# A helical minibinder against Bacteroides serine acetyltransferase

The binder covers a largely hydrophobic, mostly helical surface near the N-terminus of serine acetyltransferase from Bacteroides. It is a 92-residue miniprotein that meets this surface with its third and fourth helices.

Target: MVVEILHASQWCHKHKFRVGEKLFDGLMHLLCAADIRGCSDIHPSVSFSHGAHGVIINKDAIIGEKCIIGAKVTLGNAFPHGGAPRLGKYVYVGVGAFIGGNIKVADYVVVGANSVLTKDVLEPEVIVAGVPAKVIRKLTDEEKRMLEW

Starting binder: HIIDKLKKVVEDIFKKVLKKEKDKEIKEKLKKLKKLLKELFELFKKDPNDPNVPKLIQEIFETMGEFIDKLDPETRIGIFKILITIINMMSN

Computed backbone of the complex, before any changes:
């Protein structure tokens, strides 16, 4: 349902149907308790865990192919600086994580639950976690295969 | 076929809503919306890529915007689910 509502809002945005875009963005808020808008650059293959409850995605964020976004995740700004995160492919964002600022997150990065990530993660295939988030270790081959759904 | 199922859902929704709505002006807008949805289904069935499909969807949204707040929540959500289904079929 989340992905279907998002696709419908993105379609309205592309065709400049502003009434439809607003209605579907409102429906996302009412039915999913999520702030995910059709103007966002979110790849169609992105999935949302737990019905995207409490997810907030800044409209300028970029989310690449096959990312998984957990409940209560925020992709936002980092005061005092503007901008929004850019996630690569196959990024996993654990429940409750905050990713903020004009930062890049490389392919196959796992962001641990409830982590606060405000700096670039340019090394692919790593796990970052904590407040502030830091690289903990590289993914195992098995963990990388688990991300390739 | 999914279009035939959607036609039945539209008939069921609008039969219920038109029966209980007493405001003449809202009734006429509901009849217009039903007609537009039926036209959309026929056009989509013929050719999902017809350039008039997006235009008809836009007219449906404009018509809904005039009175959507006066509809009960169940009816609003039902109409939105129909449109979500059609739009997602166009993306495939």
């Amino acid at each position: 349902m989340v992905v279907e509502i998002l696709h419908a809002s993105q379609w309205c945005h592309k065709h400049k149907f502003r009434v439809g875009e607003k209605l579907f963005d409102g429906l996302m808020h009412l039915l999913c308790a999520a702030d995910i808008r059709g103007c966002s650059d979110i790849h169609p293959s992105v999935s949302f865990s737990h019905g995207a409850h409490g997810v907030i995605i800044n409209k300028d964020a970029i989310i690449g192919e096959k990312c998984i976004i957990g409940a209560k995740v925020t992709l936002g700004n980092a005061f005092p600086h503007g901008g929004a995160p850019r996630l690569g492919k196959y990024v996993y964002v654990g429940v409750g994580a905050f990713i903020g600022g004009n930062i890049k997150v490389a392919d196959y990065v796992v962001v641990g639950a409830n982590s606060v990530l405000t700096k670039d993660v340019l090394e692919p295939e790593v796990i970052v976690a904590g407040v502030p988030a830091k690289v903990i270790r590289k993914l195992t081959d098995e963990e990388k295969r688990m991300l390739e759904w | 076929h999914i279009i035939d199922k959607l036609k039945k859902v539209v008939e069921d929704i609008f039969k219920k809503v038109l029966k209980k709505e007493k405001d003449k002006e809202i009734k006429e807008k509901l009849k217009k919306l039903k007609k537009l949805l039926k036209e959309l289904f026929e056009l989509f069935k013929k050719d999902p890529n017809d350039p008039n499909v997006p235009k008809l969807i836009q007219e449906i949204f404009e018509t809904m915007g005039e009175f959507i707040d006066k509809l009960d929540p169940e009816t609003r959500i039902g109409i939105f689910k129909i449109l979500i289904t059609i739009i997602n079929m166009m993306s495939n």

All structures and binding effects described here come from computation, with none measured. Each mutant is compared with the parent, the best design up to that point, and all mutations are in the binder.

## I87V

I87V is predicted to impair binding. In the parent, Ile87 on helix 4 lies against the target's Ala8, Trp11 and Phe24, whereas the mutant has no reliable placement. Valine keeps the branching but is a carbon shorter, and may not fill the space between these residues.

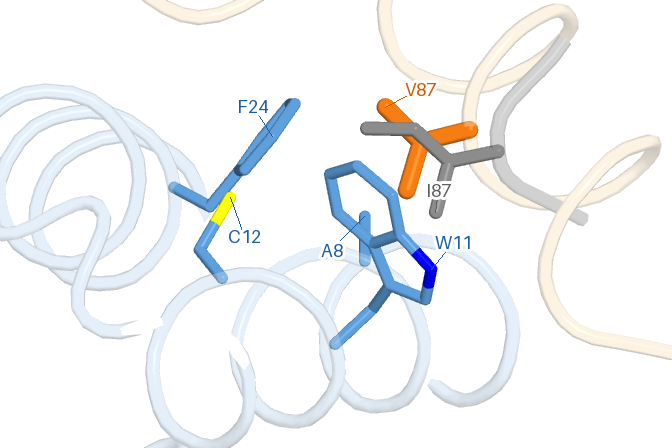
I87V beside the target's Ala8, Trp11 and Phe24, with the old side chain gray, the new one orange and target residues blue. The close-ups each come from a single predicted structure, whose polar contacts are dashed; the text counts only contacts that most of the models share.

## I87T

With I87T, the design is predicted to bind more weakly, and its position on the target is uncertain. Threonine also shortens the side chain, and it brings a hydroxyl that probably finds no partner among the target's Ala8, Trp11 and Phe24.

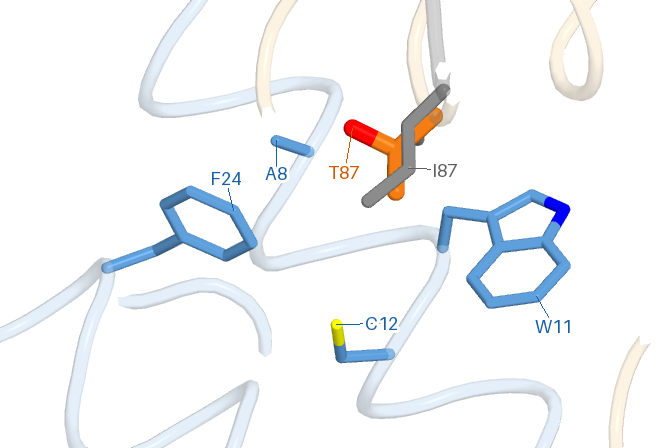
I87T with the target's Ala8, Trp11, Cys12 and Phe24.

## M90L

M90L leaves predicted binding about the same. Leucine rests on the target's Trp11 from helix 4 just as methionine does, suggesting that either nonpolar side chain can cover this part of the ring. The parent keeps Met90.

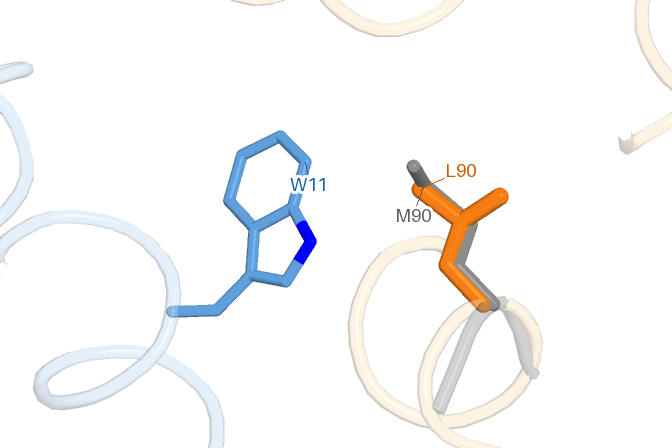
M90L next to the target's Trp11.

## Q58M and I84V

The modelled interface deteriorates with Q58M and I84V together. The parent's Gln58, on helix 3, meets the target's Phe17, while Ile84, on helix 4, meets Glu4 and Phe24. The shorter valine may loosen that packing, but the mutant has no dependable pose and neither change is tested alone.

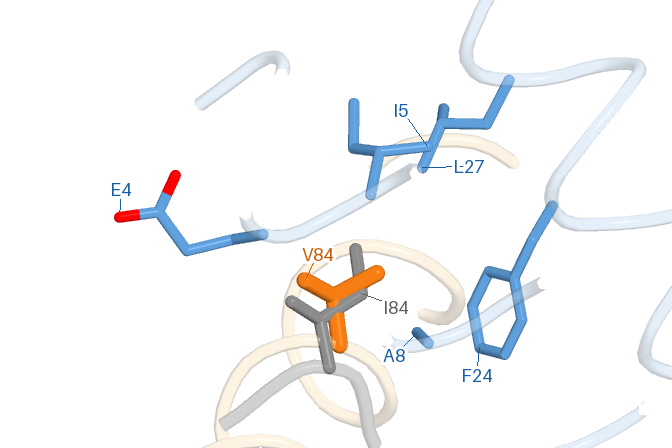
I84V among the target's Glu4, Ile5, Ala8, Phe24 and Leu27.

## N88R and S91Y

Combining N88R and S91Y is predicted to impair binding. Near the end of helix 4, the parent's Asn88 lies against the target's Glu4 and hydrogen-bonds to its backbone, while Ser91 only grazes Trp11. Both replacements are much larger and might crowd this edge, although the mutant's placement is too uncertain to tell.

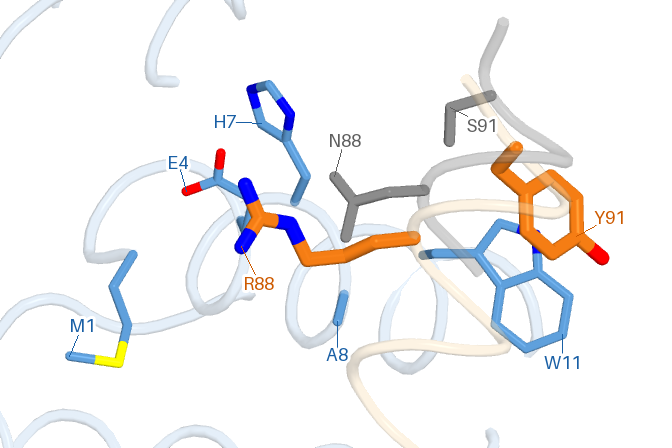
N88R and S91Y, laid onto the earlier design's pose, near the target's Met1, Glu4, His7, Ala8 and Trp11.

## I77V and L83I

The mutant carrying I77V and L83I is predicted to bind more weakly. On the parent's helix 4, Ile77 just brushes the target's Leu31, and Leu83 just brushes Phe24. Such marginal contacts do not explain why the mutant lacks a well-defined binding mode.

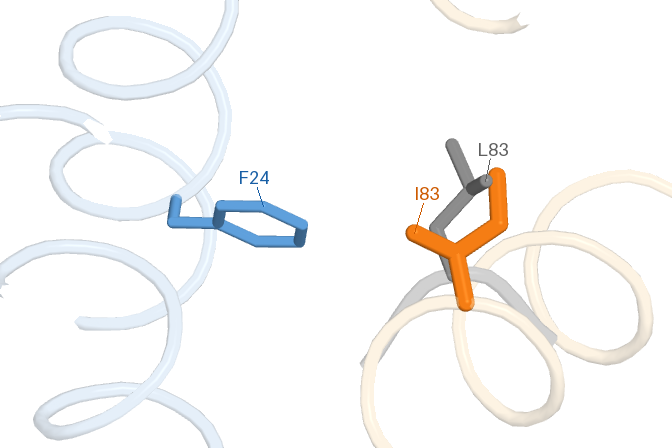
L83I beside the target's Phe24.

## M90R

M90R is predicted to impair binding, and no convincing complex emerges. Arginine can stack on tryptophan, but here its charge appears less suited to the spot beside the target's Trp11 than the nonpolar methionine or leucine.

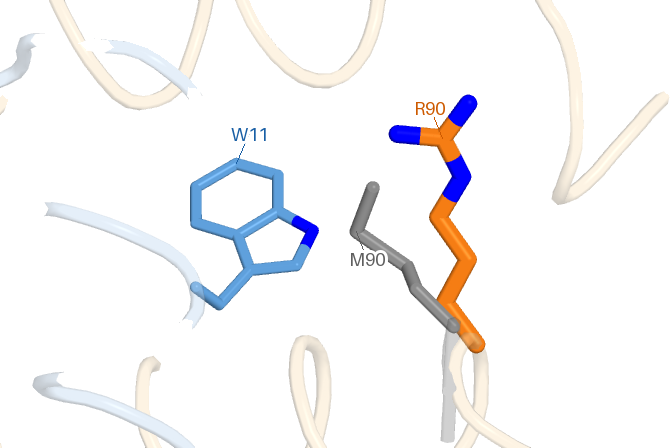
M90R next to the target's Trp11.

## I77V, I87V and M90D

Under I77V, I87V and M90D, the modelled interface deteriorates and the pose is unresolved. The mutations trim the binder's side chains facing the target's Leu31 and its Ala8, Trp11 and Phe24 cluster, and put a carboxylate where methionine covers Trp11. I87V is unfavorable alone, so the other changes cannot be judged.

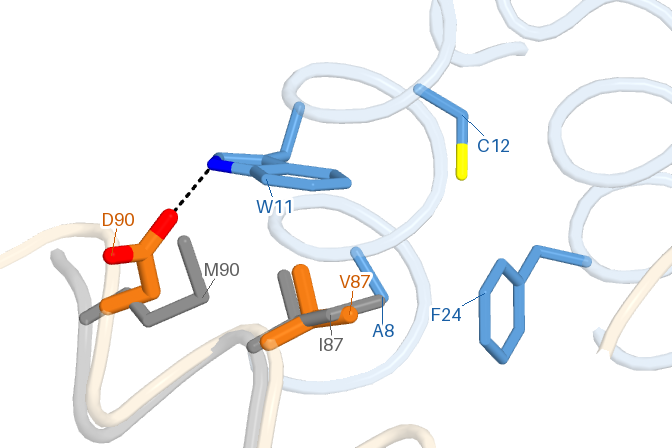
I87V and M90D with the target's Ala8, Trp11, Cys12 and Phe24.

## I57Y

I57Y is predicted to weaken binding. The parent's Ile57 sits against the target's Trp11 from helix 3. A large, rigid phenol ring may not fit that space, though the mutant gives no trustworthy pose in which to check.

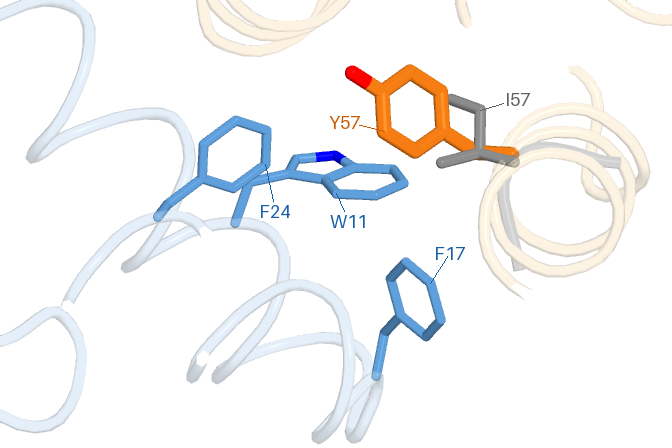
I57Y near the target's Trp11, Phe17 and Phe24.

## F61L

The F61L mutant is predicted to bind much more tightly and becomes the parent. On helix 3, Phe61 contacts the target's Cys12, Val19, Gly20 and Phe24, of which leucine keeps only Gly20 and Phe24. Meanwhile, the binder's Glu62 reaches the target's Val19, and its Ile68 reaches Leu23. The smaller side chain may let the helix settle differently, spreading contact along its length.

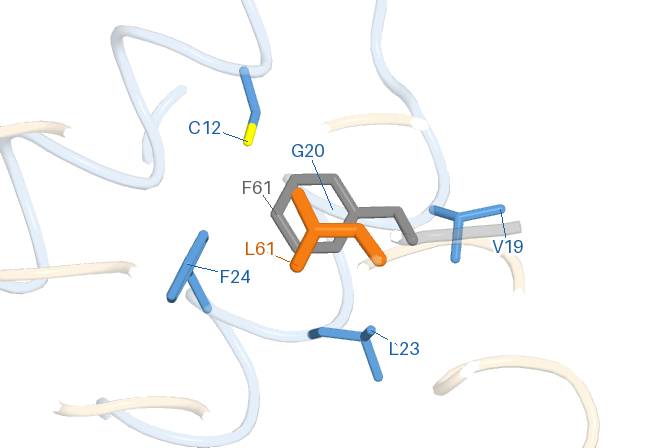
F61L among the target's Cys12, Val19, Gly20, Leu23 and Phe24.

## P54Y, K55D and L61F

Together, P54Y, K55D and L61F are predicted to improve binding, and all are carried forward. On helix 3, Tyr54 keeps proline's contacts with the target's Trp11 and Phe17 and extends to His15. Position 55 makes no lasting contact as either lysine or aspartate. The restored Phe61 adds the target's Cys12, Phe17 and Val19 to Gly20 and Phe24.

The binder's Ile57, Met64 and Ile77 gain contacts with the target's Phe17, Leu23 and Leu31, respectively. The new Glu62 and Ile68 contacts disappear, as does that of Ile84 with the target's Glu4. Broader aromatic packing plausibly helps, but no single mutation can be credited, and the better residue at 61 may depend on its neighbors.

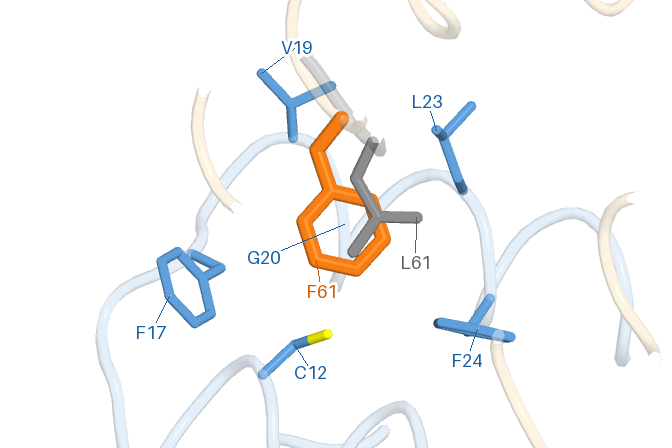
L61F with the target's Cys12, Phe17, Val19, Gly20, Leu23 and Phe24.

## I57T and Q58L

The modelled interface deteriorates sharply with I57T and Q58L, leaving no clear docking position. In the parent, Ile57 contacts the target's Trp11 and Phe17, and Gln58 also leans on Phe17. Threonine offers these rings less nonpolar surface, while leucine removes a polar amide. Either change could be responsible.

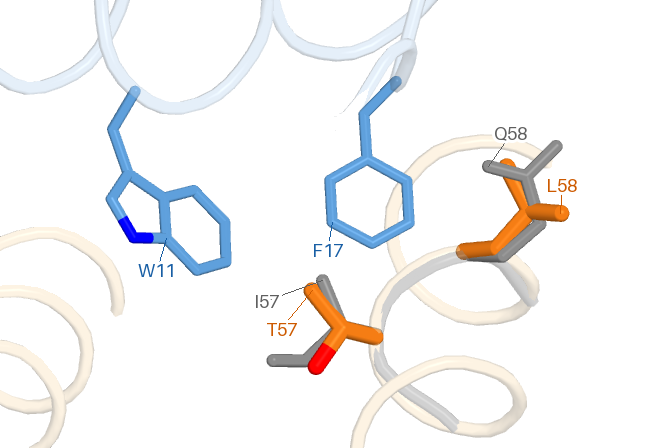
I57T and Q58L, laid onto the earlier design's pose, beside the target's Trp11 and Phe17.

## Y54R, R76Y and I84M

The Y54R, R76Y and I84M mutant is predicted to bind far more weakly. Arg54 retains the target's Trp11 and His15 but loses Phe17. On helix 4, Tyr76 gives up arginine's faint touch on the target's Leu30, while Met84 reaches beyond Phe24 to Glu4, Ile5 and Ala8.

The binder's Ile77 gains the target's Leu27 and Leu30, and its Asn88 again hydrogen-bonds to the Glu4 backbone. However, the binder's Ile57, Met64 and Phe80 lose the target's Phe17, Leu23 and Phe24, respectively. One reading is that gains at the edges cannot replace central packing, though the mutations' effects cannot be separated.

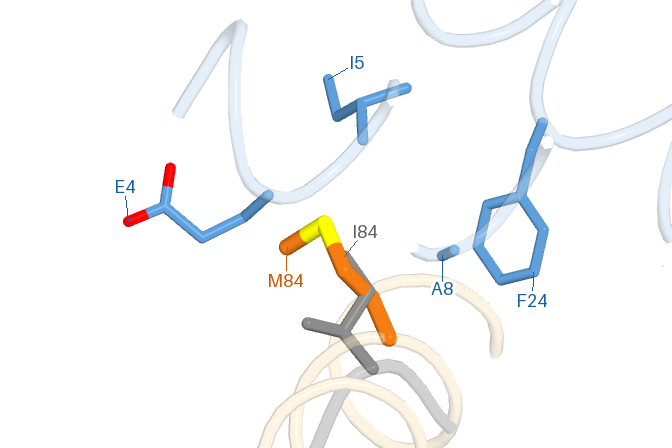
I84M with the target's Glu4, Ile5, Ala8 and Phe24.

## I87M

I87M is predicted to impair binding severely, and the mutant cannot be placed with confidence. Methionine is as nonpolar a choice as valine, but longer and more flexible than isoleucine. Since shorter side chains also fare poorly, the site formed by the target's Ala8, Trp11 and Phe24 seems to select for isoleucine's particular shape.

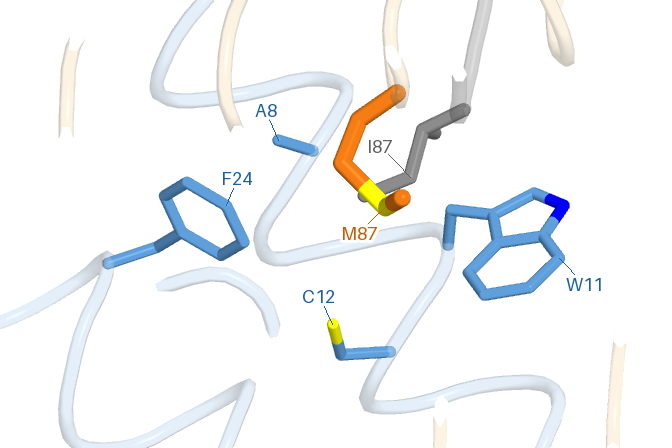
I87M against the target's Ala8, Trp11, Cys12 and Phe24.

## G65A and N88K

With G65A and N88K, the design is predicted to bind more tightly and becomes the parent. Asn88 has no persistent contact in the preceding design, whereas Lys88 lies along the target's Glu4 and forms a salt bridge with it. Ala65, like glycine, only skims the target's Val19 and Leu23, but alanine generally stabilizes helices and may stiffen helix 3. The binder's Phe61 also gains the target's Leu23. Either mutation, or both, could supply the benefit.

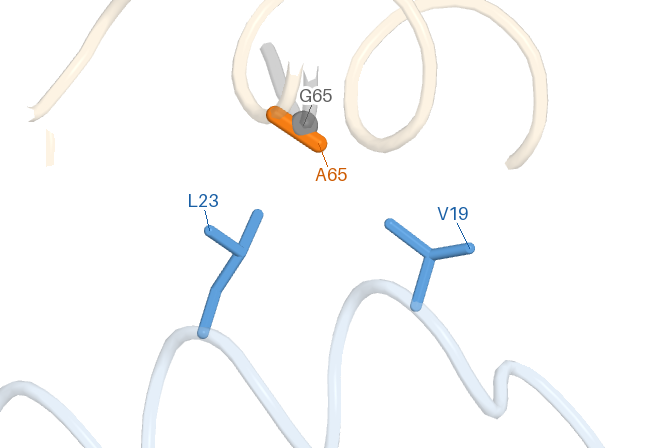
G65A near the target's Val19 and Leu23.

## F61I

F61I is predicted to weaken binding greatly, and no reliable complex is found. The parent's Phe61 spans the target's Cys12, Phe17, Val19, Gly20, Leu23 and Phe24. Smaller size alone is an unlikely explanation, since leucine does well in an earlier background. Isoleucine branches right next to the backbone, which may fit poorly against the target's Gly20.

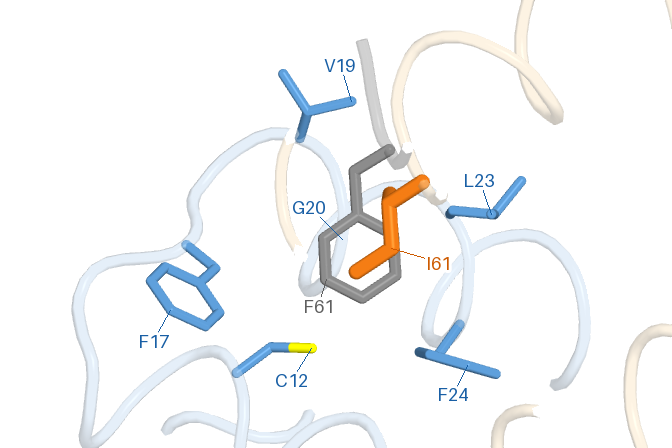
F61I among the target's Cys12, Phe17, Val19, Gly20, Leu23 and Phe24.

## F80Y

Predicted binding is essentially unchanged by F80Y. On helix 4, tyrosine keeps phenylalanine's contacts with the target's Leu23, Phe24 and Leu27, although the binder's Phe61 slips off Leu23. The ring seems to do the work, with the hydroxyl merely tolerated. The parent keeps Phe80.

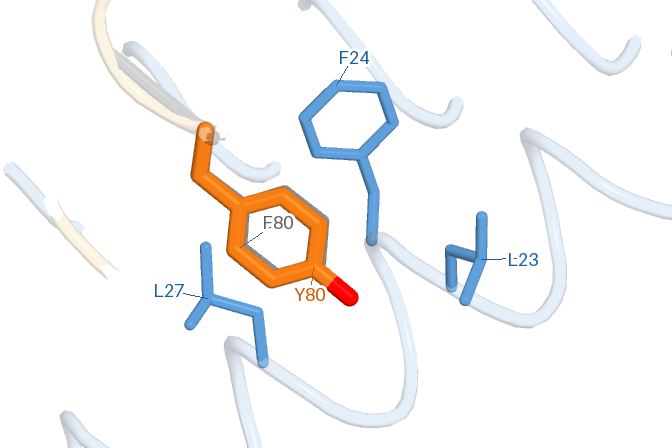
F80Y with the target's Leu23, Phe24 and Leu27.

## What this target wants from a binder

The best design carries P54Y, K55D, G65A and N88K. It is predicted to bind much more tightly than the starting binder, and its interface is modelled with confidence.

Final binder: HIIDKLKKVVEDIFKKVLKKEKDKEIKEKLKKLKKLLKELFELFKKDPNDPNVYDLIQEIFETMAEFIDKLDPETRIGIFKILITIIKMMSN

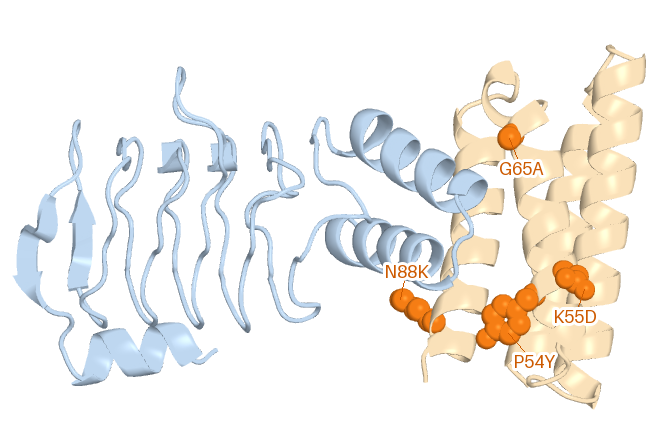
The whole final complex, with the target pale blue, the binder pale orange and the side chains that differ from the start as orange spheres.

The predictions favor close nonpolar packing around the target's Trp11, Phe17 and Phe24. On binder helix 3, Tyr54, Ile57 and Gln58 cover the Trp11 and Phe17 region, and Phe61 fills the center. Leucine at 61 is also favorable in one background. On helix 4, they favor isoleucine at 87, an aromatic ring at 80, and methionine or leucine at 90, with Ile84 retained against the target's Phe24.

Toward the edges, the binder's Met64, Arg76, Ile77 and Lys81 cover the target's Leu23, Leu30, Leu31 and Met1, respectively. Lysine at 88, opposite the target's Glu4, is favored together with alanine at 65, but neither these nor Tyr54 and Asp55 are tested alone.

The predictions argue against valine, threonine or methionine at 87, isoleucine at 61, tyrosine at 57 and arginine at 90. At the center of this interface, side-chain shape appears to matter as much as hydrophobicity.